# Nanobody replacements against a Siphonobacter TonB-dependent receptor-like protein

The target was the TonB-dependent receptor-like beta-barrel domain-containing protein from Siphonobacter sp. BAB-5385.

Target sequence: MGFDQDLNRKWSLNSRILYARFSYRSFAPSQGFALVQDAKFHLGKLSVTGRLAYFHTNDYDSRIYVYESDVLAAFSIPAYADVGWRSYLLVHYGFSKRWDGWLRLSRTQLLNQPTVGSGFDEIPYPYRTDVKVQLRYRW

Starting nanobody, numbered sequentially along the chain: EVKLVESGGGLVQPGGSLRLSCAASGSSLRFIVMGWYRQTPGKQRDLVADISLDGSTYYGDSVKGRFTISRDNTKNTVYLQMNSLKPEDTAVYYCYGLGFNYEYYWGQGTQVTVSS

Here is the predicted structure of the unmutated complex.
Amino acid sequence: MGFDQDLNRKWSLNSRILYARFSYRSFAPSQGFALVQDAKFHLGKLSVTGRLAYFHTNDYDSRIYVYESDVLAAFSIPAYADVGWRSYLLVHYGFSKRWDGWLRLSRTQLLNQPTVGSGFDEIPYPYRTDVKVQLRYRW
Amino acid sequence: EVKLVESGGGLVQPGGSLRLSCAASGSSLRFIVMGWYRQTPGKQRDLVADISLDGSTYYGDSVKGRFTISRDNTKNTVYLQMNSLKPEDTAVYYCYGLGFNYEYYWGQGTQVTVSS
Repeated sequence: MGFDQDLNRKWSLNSRILYARFSYRSFAPSQGFALVQDAKFHLGKLSVTGRLAYFHTNDYDSRIYVYESDVLAAFSIPAYADVGWRSYLLVHYGFSKRWDGWLRLSRTQLLNQPTVGSGFDEIPYPYRTDVKVQLRYRW
Repeated sequence: EVKLVESGGGLVQPGGSLRLSCAASGSSLRFIVMGWYRQTPGKQRDLVADISLDGSTYYGDSVKGRFTISRDNTKNTVYLQMNSLKPEDTAVYYCYGLGFNYEYYWGQGTQVTVSS
């Protein structure tokens, strides 16, 4: 379920309710949901995309894959799982006719787990913050 | 019709290694994530490992450091390298994938038995 609202020429808002149900054979079922609020702002050479999402899943099996905006040529469809918050901010700015750039800040905050991630990617804290910077020069 | 087909299961002694493969038939479908669950008789299913299209991996606690998941997106194939196998790893391993159509696809399962 989603709701779109275009407040004016510079802003747009999108609200979504997402639901996942894991069910297969005799496996115990699992359920989860996410509340996702996006906002986009455009003014001249500046574009800003932001997200704040709350997610609540019974376990990782009912994880919810949600597409996220990212820097140029990056594909991002992370899994929201367990209980917590996901947020990110993506800024795109045109410095000149030949140069533009992106800054992306993102954070996952878990409320019910002591760590984020798994394997070599595991962070020994219930949160993770990431920063990406990208520049493009056009000939 | 899309089907996932596992291979590489079998009987192995404790401490041994096996490599599971899973390939999608009907290769036009792309997967957001591919991986394995396992089912031991009398126990709840266990997510072993998966790998998403953006390169992110997940490993269950009981297999961290021993199992490695990888995928070949050009072949729609996922691989699970299982090292230092223990009797506790004995299970039916089910390949799964989440398509870009947001539907789950499952394999038939392959038996892995770790016994001396």

All structures and binding changes here were computed predictions, not measurements.

## Trial 1: Ile32→Thr/Leu53→Phe/Tyr59→Pro

In the starting binder, the first parent, Ile32 lay against target Tyr65 and Ile77, Leu53 met target Phe75, and the Tyr59 backbone hydrogen-bonded to target Ser118. Relative to the parent, the Thr32/Phe53/Pro59 variant was predicted to bind worse.

Phe53 still met Phe75, but Thr32 lost Tyr65 and Pro59 only grazed Ser118. Weaker nonpolar packing and the missing backbone bond may both have contributed.

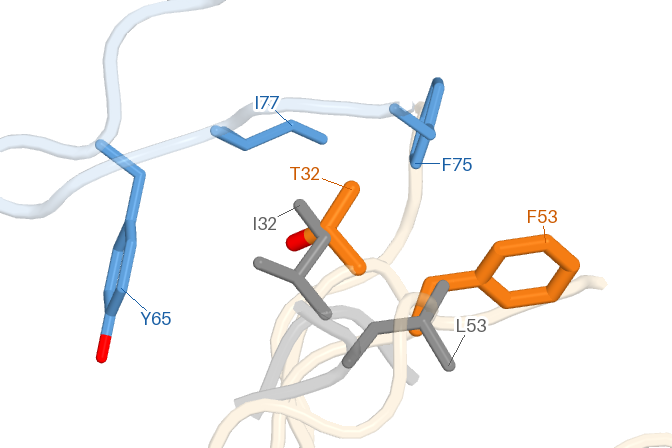
Ile32→Thr/Leu53→Phe, with old side chains gray, new ones orange, and target Tyr65, Phe75 and Ile77 blue. The close-ups each come from a single predicted structure, whose polar contacts are dashed; only those that persist from model to model count as bonds in the text.

## Trial 2: Tyr96→Ile/Phe100→Tyr/Tyr104→Phe

In the binder's CDR3, Tyr96 hydrogen-bonded to target Arg63, Tyr104 brushed that arginine, and Phe100 rested on target Phe75. With Ile96, Tyr100 and Phe104 applied, binding was predicted to go down sharply.

No reliable complex emerged. Isoleucine has no hydroxyl to offer Arg63, which is one possible cause.

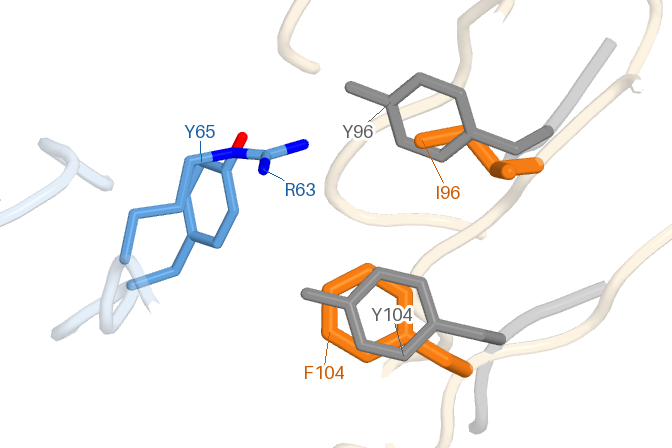
Tyr96→Ile/Tyr104→Phe with target Arg63 and Tyr65.

## Trial 3: Leu53→Ile/Asp54→Asn/Tyr58→Asn

In the binder's CDR2, Leu53 contacted target Phe75, Asp54 grazed target Phe75 and Ile77, and Tyr58 lay against target Tyr60 and Ser118. The Ile53/Asn54/Asn58 variant was expected to bind more tightly and became the parent.

Ile53 kept Phe75. Asn58 kept Tyr60 and hydrogen-bonded to Ser118, while binder Asp50 gained packing and a hydrogen bond with Tyr60. A compact amide at 58 may have let this polar patch fit more closely.

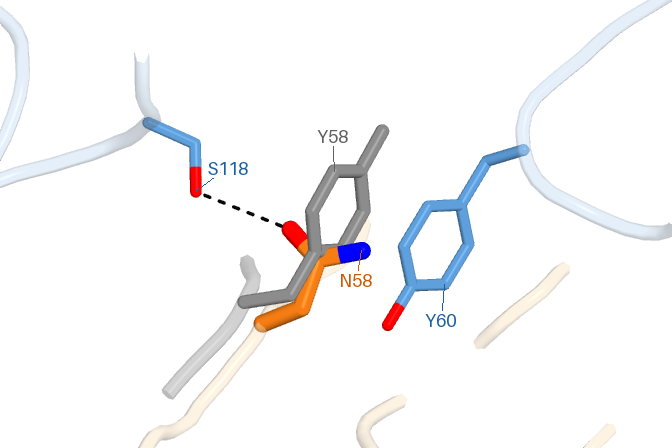
Tyr58→Asn with target Tyr60 and Ser118.

## Trial 4: Asn58→Gly/Tyr96→Asn/Tyr102→Leu

Binder Asn58, Tyr96 and Tyr102 hydrogen-bonded to target Ser118, Arg63 and the Tyr65 backbone, respectively. With Gly58, Asn96 and Leu102 introduced, the predicted verdict for binding was severe impairment.

The binder could not be placed with confidence. Glycine and leucine make no side-chain hydrogen bonds, and Asn96 was perhaps too short to reach Arg63.

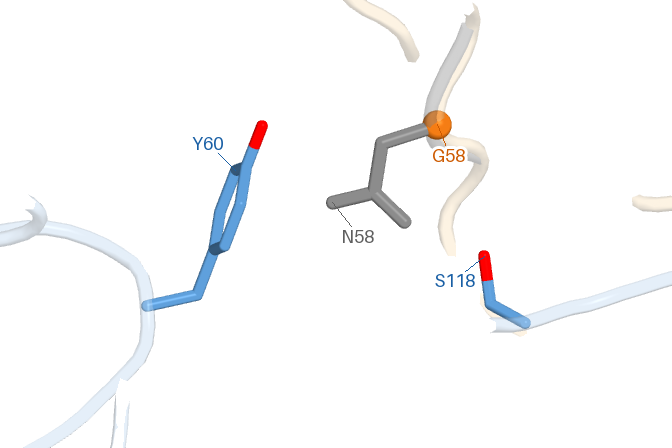
Asn58→Gly laid onto the parent's pose, with target Tyr60 and Ser118.

## Trial 5: Asn58→Ile/Leu98→Ile/Phe100→Asn

Binder Asn58 engaged target Tyr60 and Ser118, Leu98 touched target Tyr65, and Phe100 met target Phe75. With Ile58, Ile98 and Asn100, the modelled interface was plausibly less stable than the parent's.

Both isoleucines kept their tyrosine contacts, but the Ser118 bond disappeared and Asn100 found no lasting partner. Binder Ile32 also lost its packing, and Asp50 its bond to Tyr60. These losses apparently outweighed gains elsewhere.

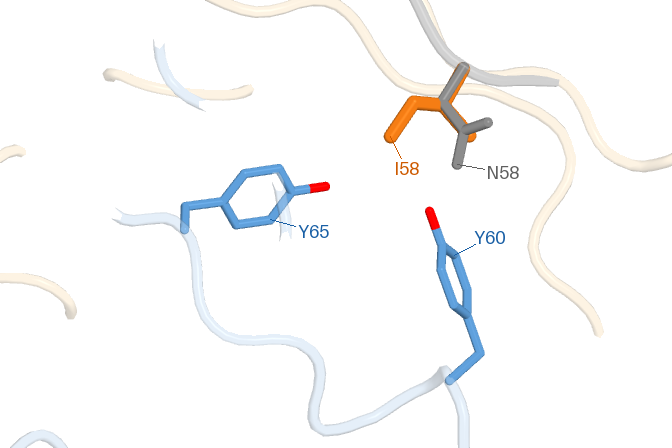
Asn58→Ile with target Tyr60 and Tyr65, the parent laid onto the new pose.

## Trial 6: Val33→Met/Asp50→Met/Ile53→Leu

Binder Val33 and Ile53 touched target Tyr65 and Phe75, respectively, while Asp50 hydrogen-bonded to target Tyr60 and formed a salt bridge with target Arg63. Relative to the parent, Met33/Met50/Leu53 was predicted to bind far worse.

Its position was uncertain. The starting design had accommodated Leu53, so the lost charge at 50 or crowding at 33 seemed likelier causes.

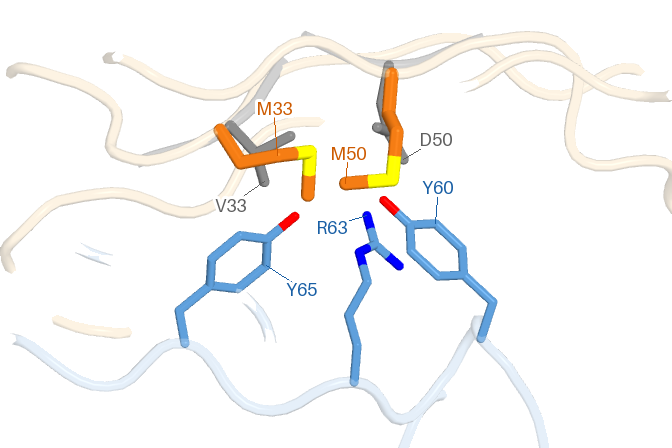
Asp50→Met/Val33→Met laid onto the parent's pose, with target Tyr60, Arg63 and Tyr65.

## Trial 7: Asp50→Val/Asn58→Phe/Leu98→Ile

Binder Asp50 and Asn58 together held target Tyr60, Arg63 and Ser118, and Leu98 leaned on target Tyr65. With Val50, Phe58 and Ile98 applied, binding was expected to fall steeply.

No dependable arrangement was found. Valine and phenylalanine presumably left the target's polar groups without partners.

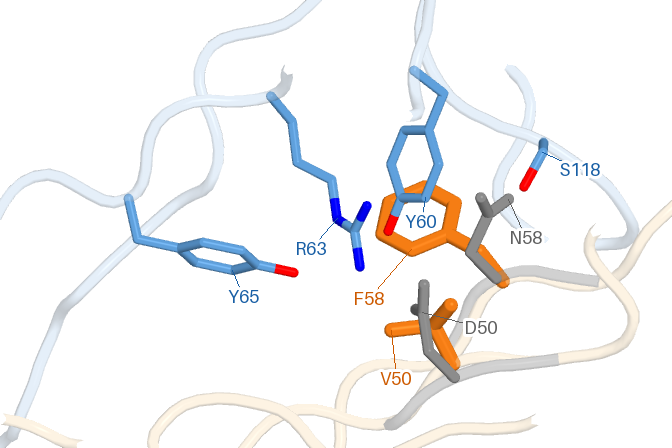
Asn58→Phe/Asp50→Val laid onto the parent's pose, with target Tyr60, Arg63, Tyr65 and Ser118.

## Trial 8: Asp50→Phe/Asn58→Met

This trial replaced only binder Asp50 and Asn58, the partners of target Tyr60, Arg63 and Ser118. The Phe50/Met58 variant was predicted to bind much less tightly than the parent.

The complex was unresolved even with Leu98 intact, suggesting that this pair needed to stay polar or compact.

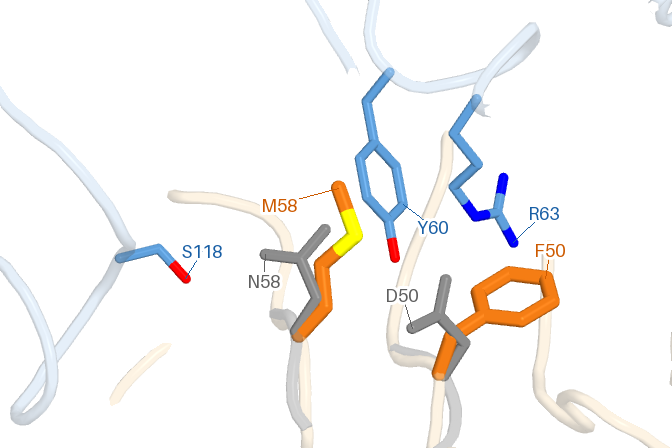
Asp50→Phe/Asn58→Met laid onto the parent's pose, with target Tyr60, Arg63 and Ser118.

## Trial 9: Ile53→Leu/Asn58→Leu/Tyr102→Val

Binder Ile53 touched target Phe75, while Asn58 and Tyr102 bonded to target Ser118 and the Tyr65 backbone. With Leu53, Leu58 and Val102 introduced, the computed verdict was a large impairment.

No trustworthy placement resulted. Earlier designs had docked with Leu53 or with an aliphatic residue at 58, so losing Tyr102 was the leading suspect.

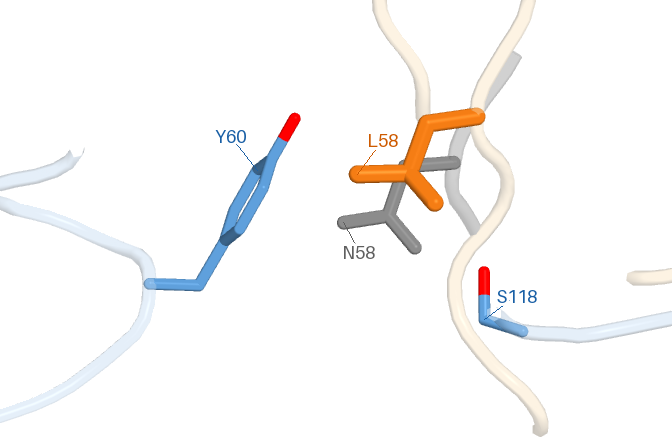
Asn58→Leu with target Tyr60 and Ser118.

## Trial 10: Ser28→Asp/Leu29→Ser/Asn58→Tyr

Binder Ser28 and Leu29 in CDR1 had no persistent contacts, whereas Asn58 engaged target Tyr60 and Ser118. With Asp28, Ser29 and Tyr58, the predicted interface was plausibly less stable.

The CDR1 pair stayed disengaged. Tyr58 touched both target residues without the hydrogen bond, and binder Asp50 lost hold of Tyr60. This reversed contacts gained in trial 3, supporting a preference for asparagine.

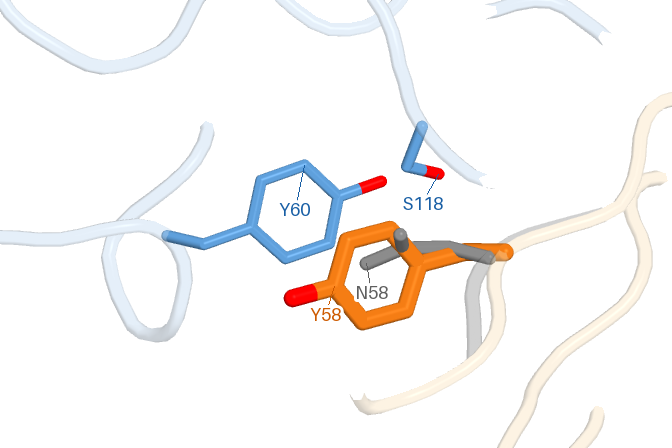
Asn58→Tyr with target Tyr60 and Ser118.

## Trial 11: Thr57→Ile/Tyr102→Trp

Binder Thr57 had no regular partner, and Tyr102 hydrogen-bonded to the backbone of target Tyr65. Relative to the parent, Ile57/Trp102 was expected to bind worse.

Ile57 skimmed target Ser118. Trp102 lay against target Tyr65 and Tyr67 without the backbone bond, and binder Ile32 lost Tyr65. The larger ring seemingly could not make up for tyrosine's hydroxyl.

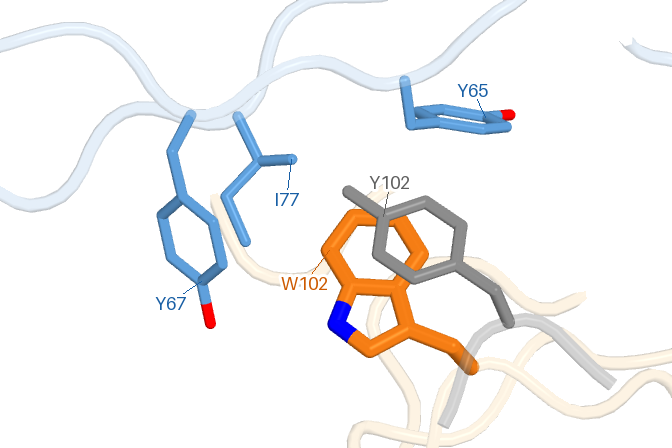
Tyr102→Trp with target Tyr65, Tyr67 and Ile77.

## Trial 12: Asp50→Ala/Ile53→Glu

Binder Asp50 held target Tyr60 and Arg63, and Ile53 rested on target Phe75. With Ala50 and Glu53 applied, predicted binding went down greatly.

The binder docked differently, with Ala50 against Phe75 and Glu53 lacking stable contact. Removing the salt bridge while putting a charge beside a nonpolar ring probably disfavored the earlier orientation.

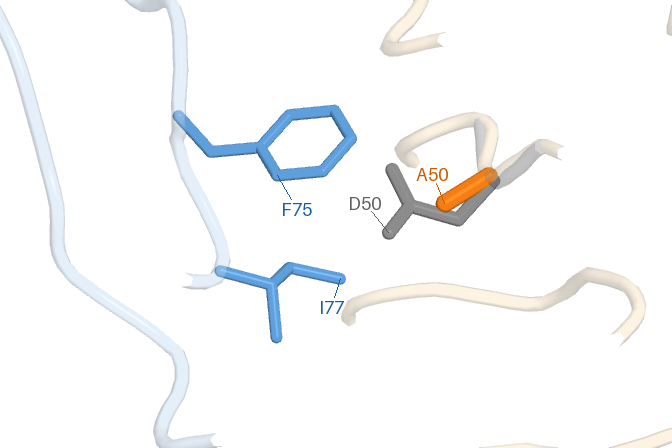
Asp50→Ala with target Phe75 and Ile77, the parent laid onto the new pose.

## Trial 13: Asp50→Trp/Thr57→Leu

Binder Asp50 paired with target Tyr60 and Arg63, while Thr57 made no consistent contact. The Trp50/Leu57 variant was expected to bind far less tightly than the parent.

No convincing complex formed. Since Ile57 had still allowed docking, the bulky, uncharged tryptophan was the more likely cause.

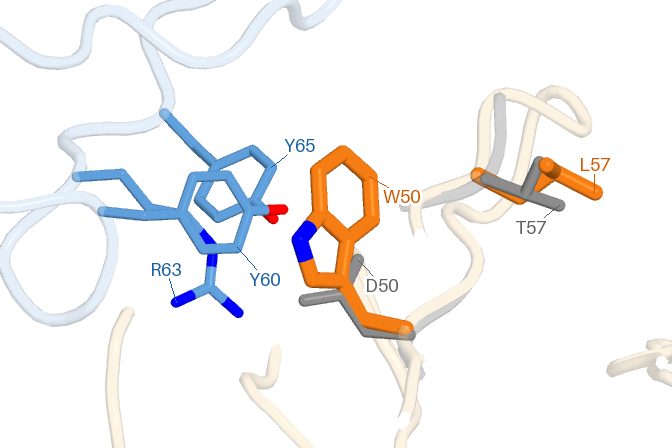
Asp50→Trp/Thr57→Leu laid onto the parent's pose, with target Tyr60, Arg63 and Tyr65.

## Trial 14: Ser28→Thr/Val33→Ala/Ser52→Ala

Binder Val33 touched target Tyr65, while Ser28 and Ser52 lacked lasting contacts. With Thr28, Ala33 and Ala52 introduced, the predicted verdict was improvement, and this variant became the parent.

Thr28 stayed free, Ala33 kept Tyr65, and Ala52 brushed it. Binder Gln39 gained a hydrogen bond to target Ser26, and Asn54 settled against target Phe75 as Phe100 left it. Smaller side chains may have seated Tyr65 better.

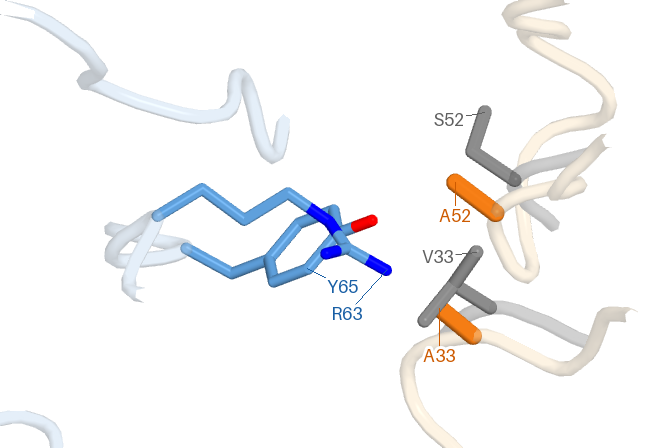
Val33→Ala/Ser52→Ala with target Arg63 and Tyr65.

## Trial 15: Ile32→His/Asp50→Ser/Tyr102→Arg

Binder Ile32 contacted target Tyr65 and Ile77, Asp50 held target Tyr60 and Arg63, and Tyr102 bonded to the Tyr65 backbone. With His32, Ser50 and Arg102, the modelled interface was plausibly far less stable.

Its geometry was unreliable. Serine is polar but cannot form a salt bridge, though either other replacement might also have been responsible.

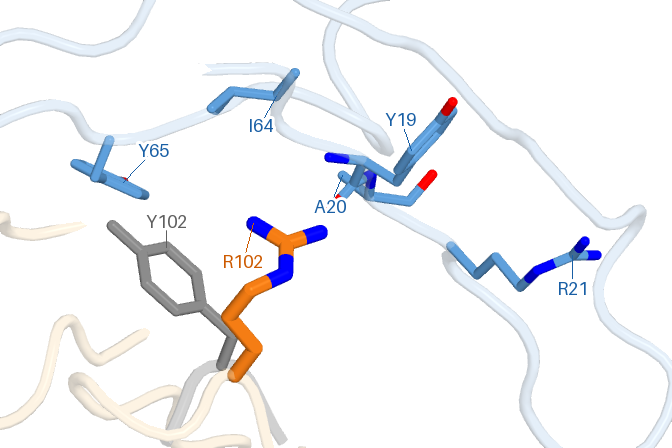
Tyr102→Arg laid onto the parent's pose, with target Tyr19, Ala20, Arg21, Ile64 and Tyr65.

## Trial 16: Ile32→Trp/Asp50→Leu/Ile53→Trp

Binder Ile32 and Ile53 covered target Tyr65, Ile77 and Phe75, while Asp50 paired with target Arg63. Relative to the parent, Trp32/Leu50/Trp53 was predicted to bind much worse.

No clear binding mode appeared. The tryptophans may have crowded the nonpolar patch, compounding the lost salt bridge.

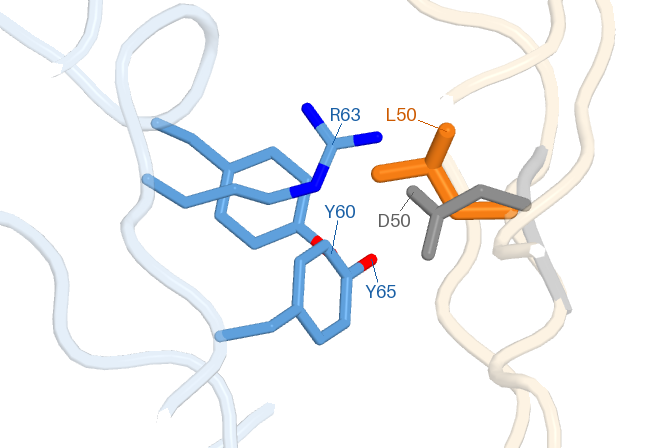
Asp50→Leu laid onto the parent's pose, with target Tyr60, Arg63 and Tyr65.

## Trial 17: Asp50→Ile/Asn58→Tyr/Tyr102→Leu

Binder Asn58 by now hydrogen-bonded to both target Tyr60 and Ser118, Asp50 held target Tyr60 and Arg63, and Tyr102 bonded to target Tyr65. With Ile50, Tyr58 and Leu102 applied, binding was computed to drop heavily.

The binder's placement was doubtful, probably because several polar anchors went at once.

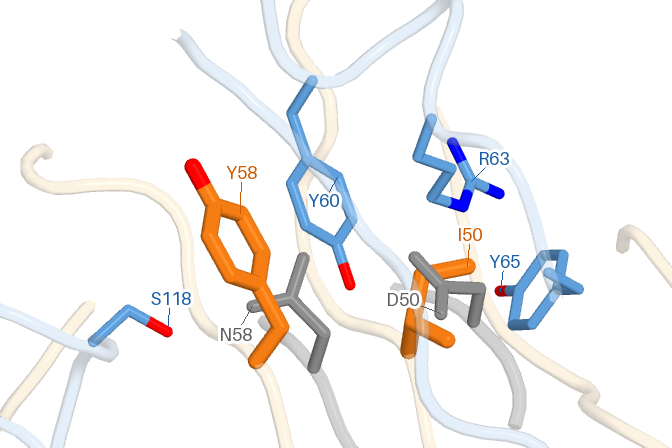
Asp50→Ile/Asn58→Tyr with target Tyr60, Arg63, Tyr65 and Ser118.

## Trial 18: Ile32→Val/Gly99→Leu

Binder Ile32 lay against target Tyr65 and Ile77, and Gly99 had no sustained contact. The Val32/Leu99 variant was expected to bind more tightly than the parent and was kept.

Val32 retained both contacts, while Leu99 gained none. Binder Asn54 and Phe100 now packed against Ile77, and Tyr102 against target Ile64. Direct contacts at the replaced positions did not explain the gain, but valine may have freed space, or leucine stiffened CDR3.

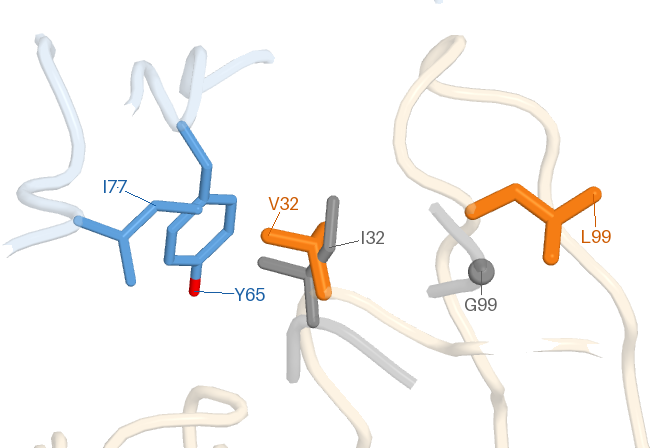
Ile32→Val/Gly99→Leu with target Tyr65 and Ile77.

## The final design and the target's preferences

The best design combined the replacements of trials 3, 14 and 18 and was predicted to bind far better than the start.

Final sequence: EVKLVESGGGLVQPGGSLRLSCAASGSTLRFVAMGWYRQTPGKQRDLVADIAINGSTNYGDSVKGRFTISRDNTKNTVYLQMNSLKPEDTAVYYCYGLLFNYEYYWGQGTQVTVSS

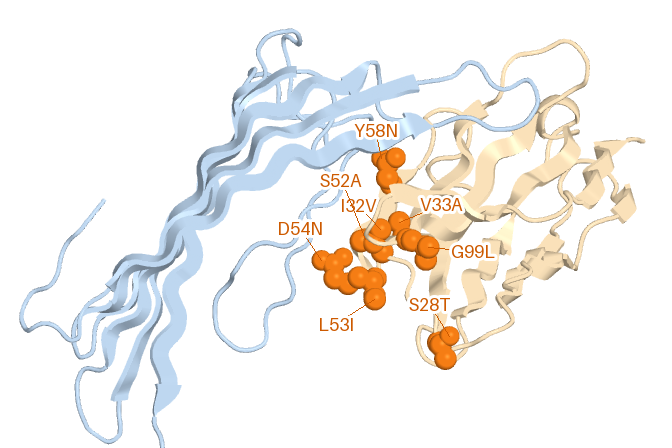
The final complex, with the target pale blue, the binder pale orange, and side chains differing from the start as orange spheres.

The predictions favored a polar center on the binder: acidic Asp50 and the Tyr96 hydroxyl facing target Arg63, with a small amide at 58 beside target Tyr60. Around target Tyr65, Phe75 and Ile77, they favored modest nonpolar side chains at binder 32, 33, 52 and 53, with Asn54 and Tyr102 bonding to the target backbone. Binder framework residues Tyr37, Arg45, Tyr94 and Trp106, never varied, together covered target Phe22, Tyr24 and Phe27, and Arg45 paired with target Asp59 and Asp61.

The predictions argued against removing the charge at binder 50, replacing Tyr96 or Tyr102, or putting nonpolar or aromatic residues at 58. Every variant lacking Asp50 was predicted to bind far worse. Because replacements always came in groups, each of these preferences remained an inference.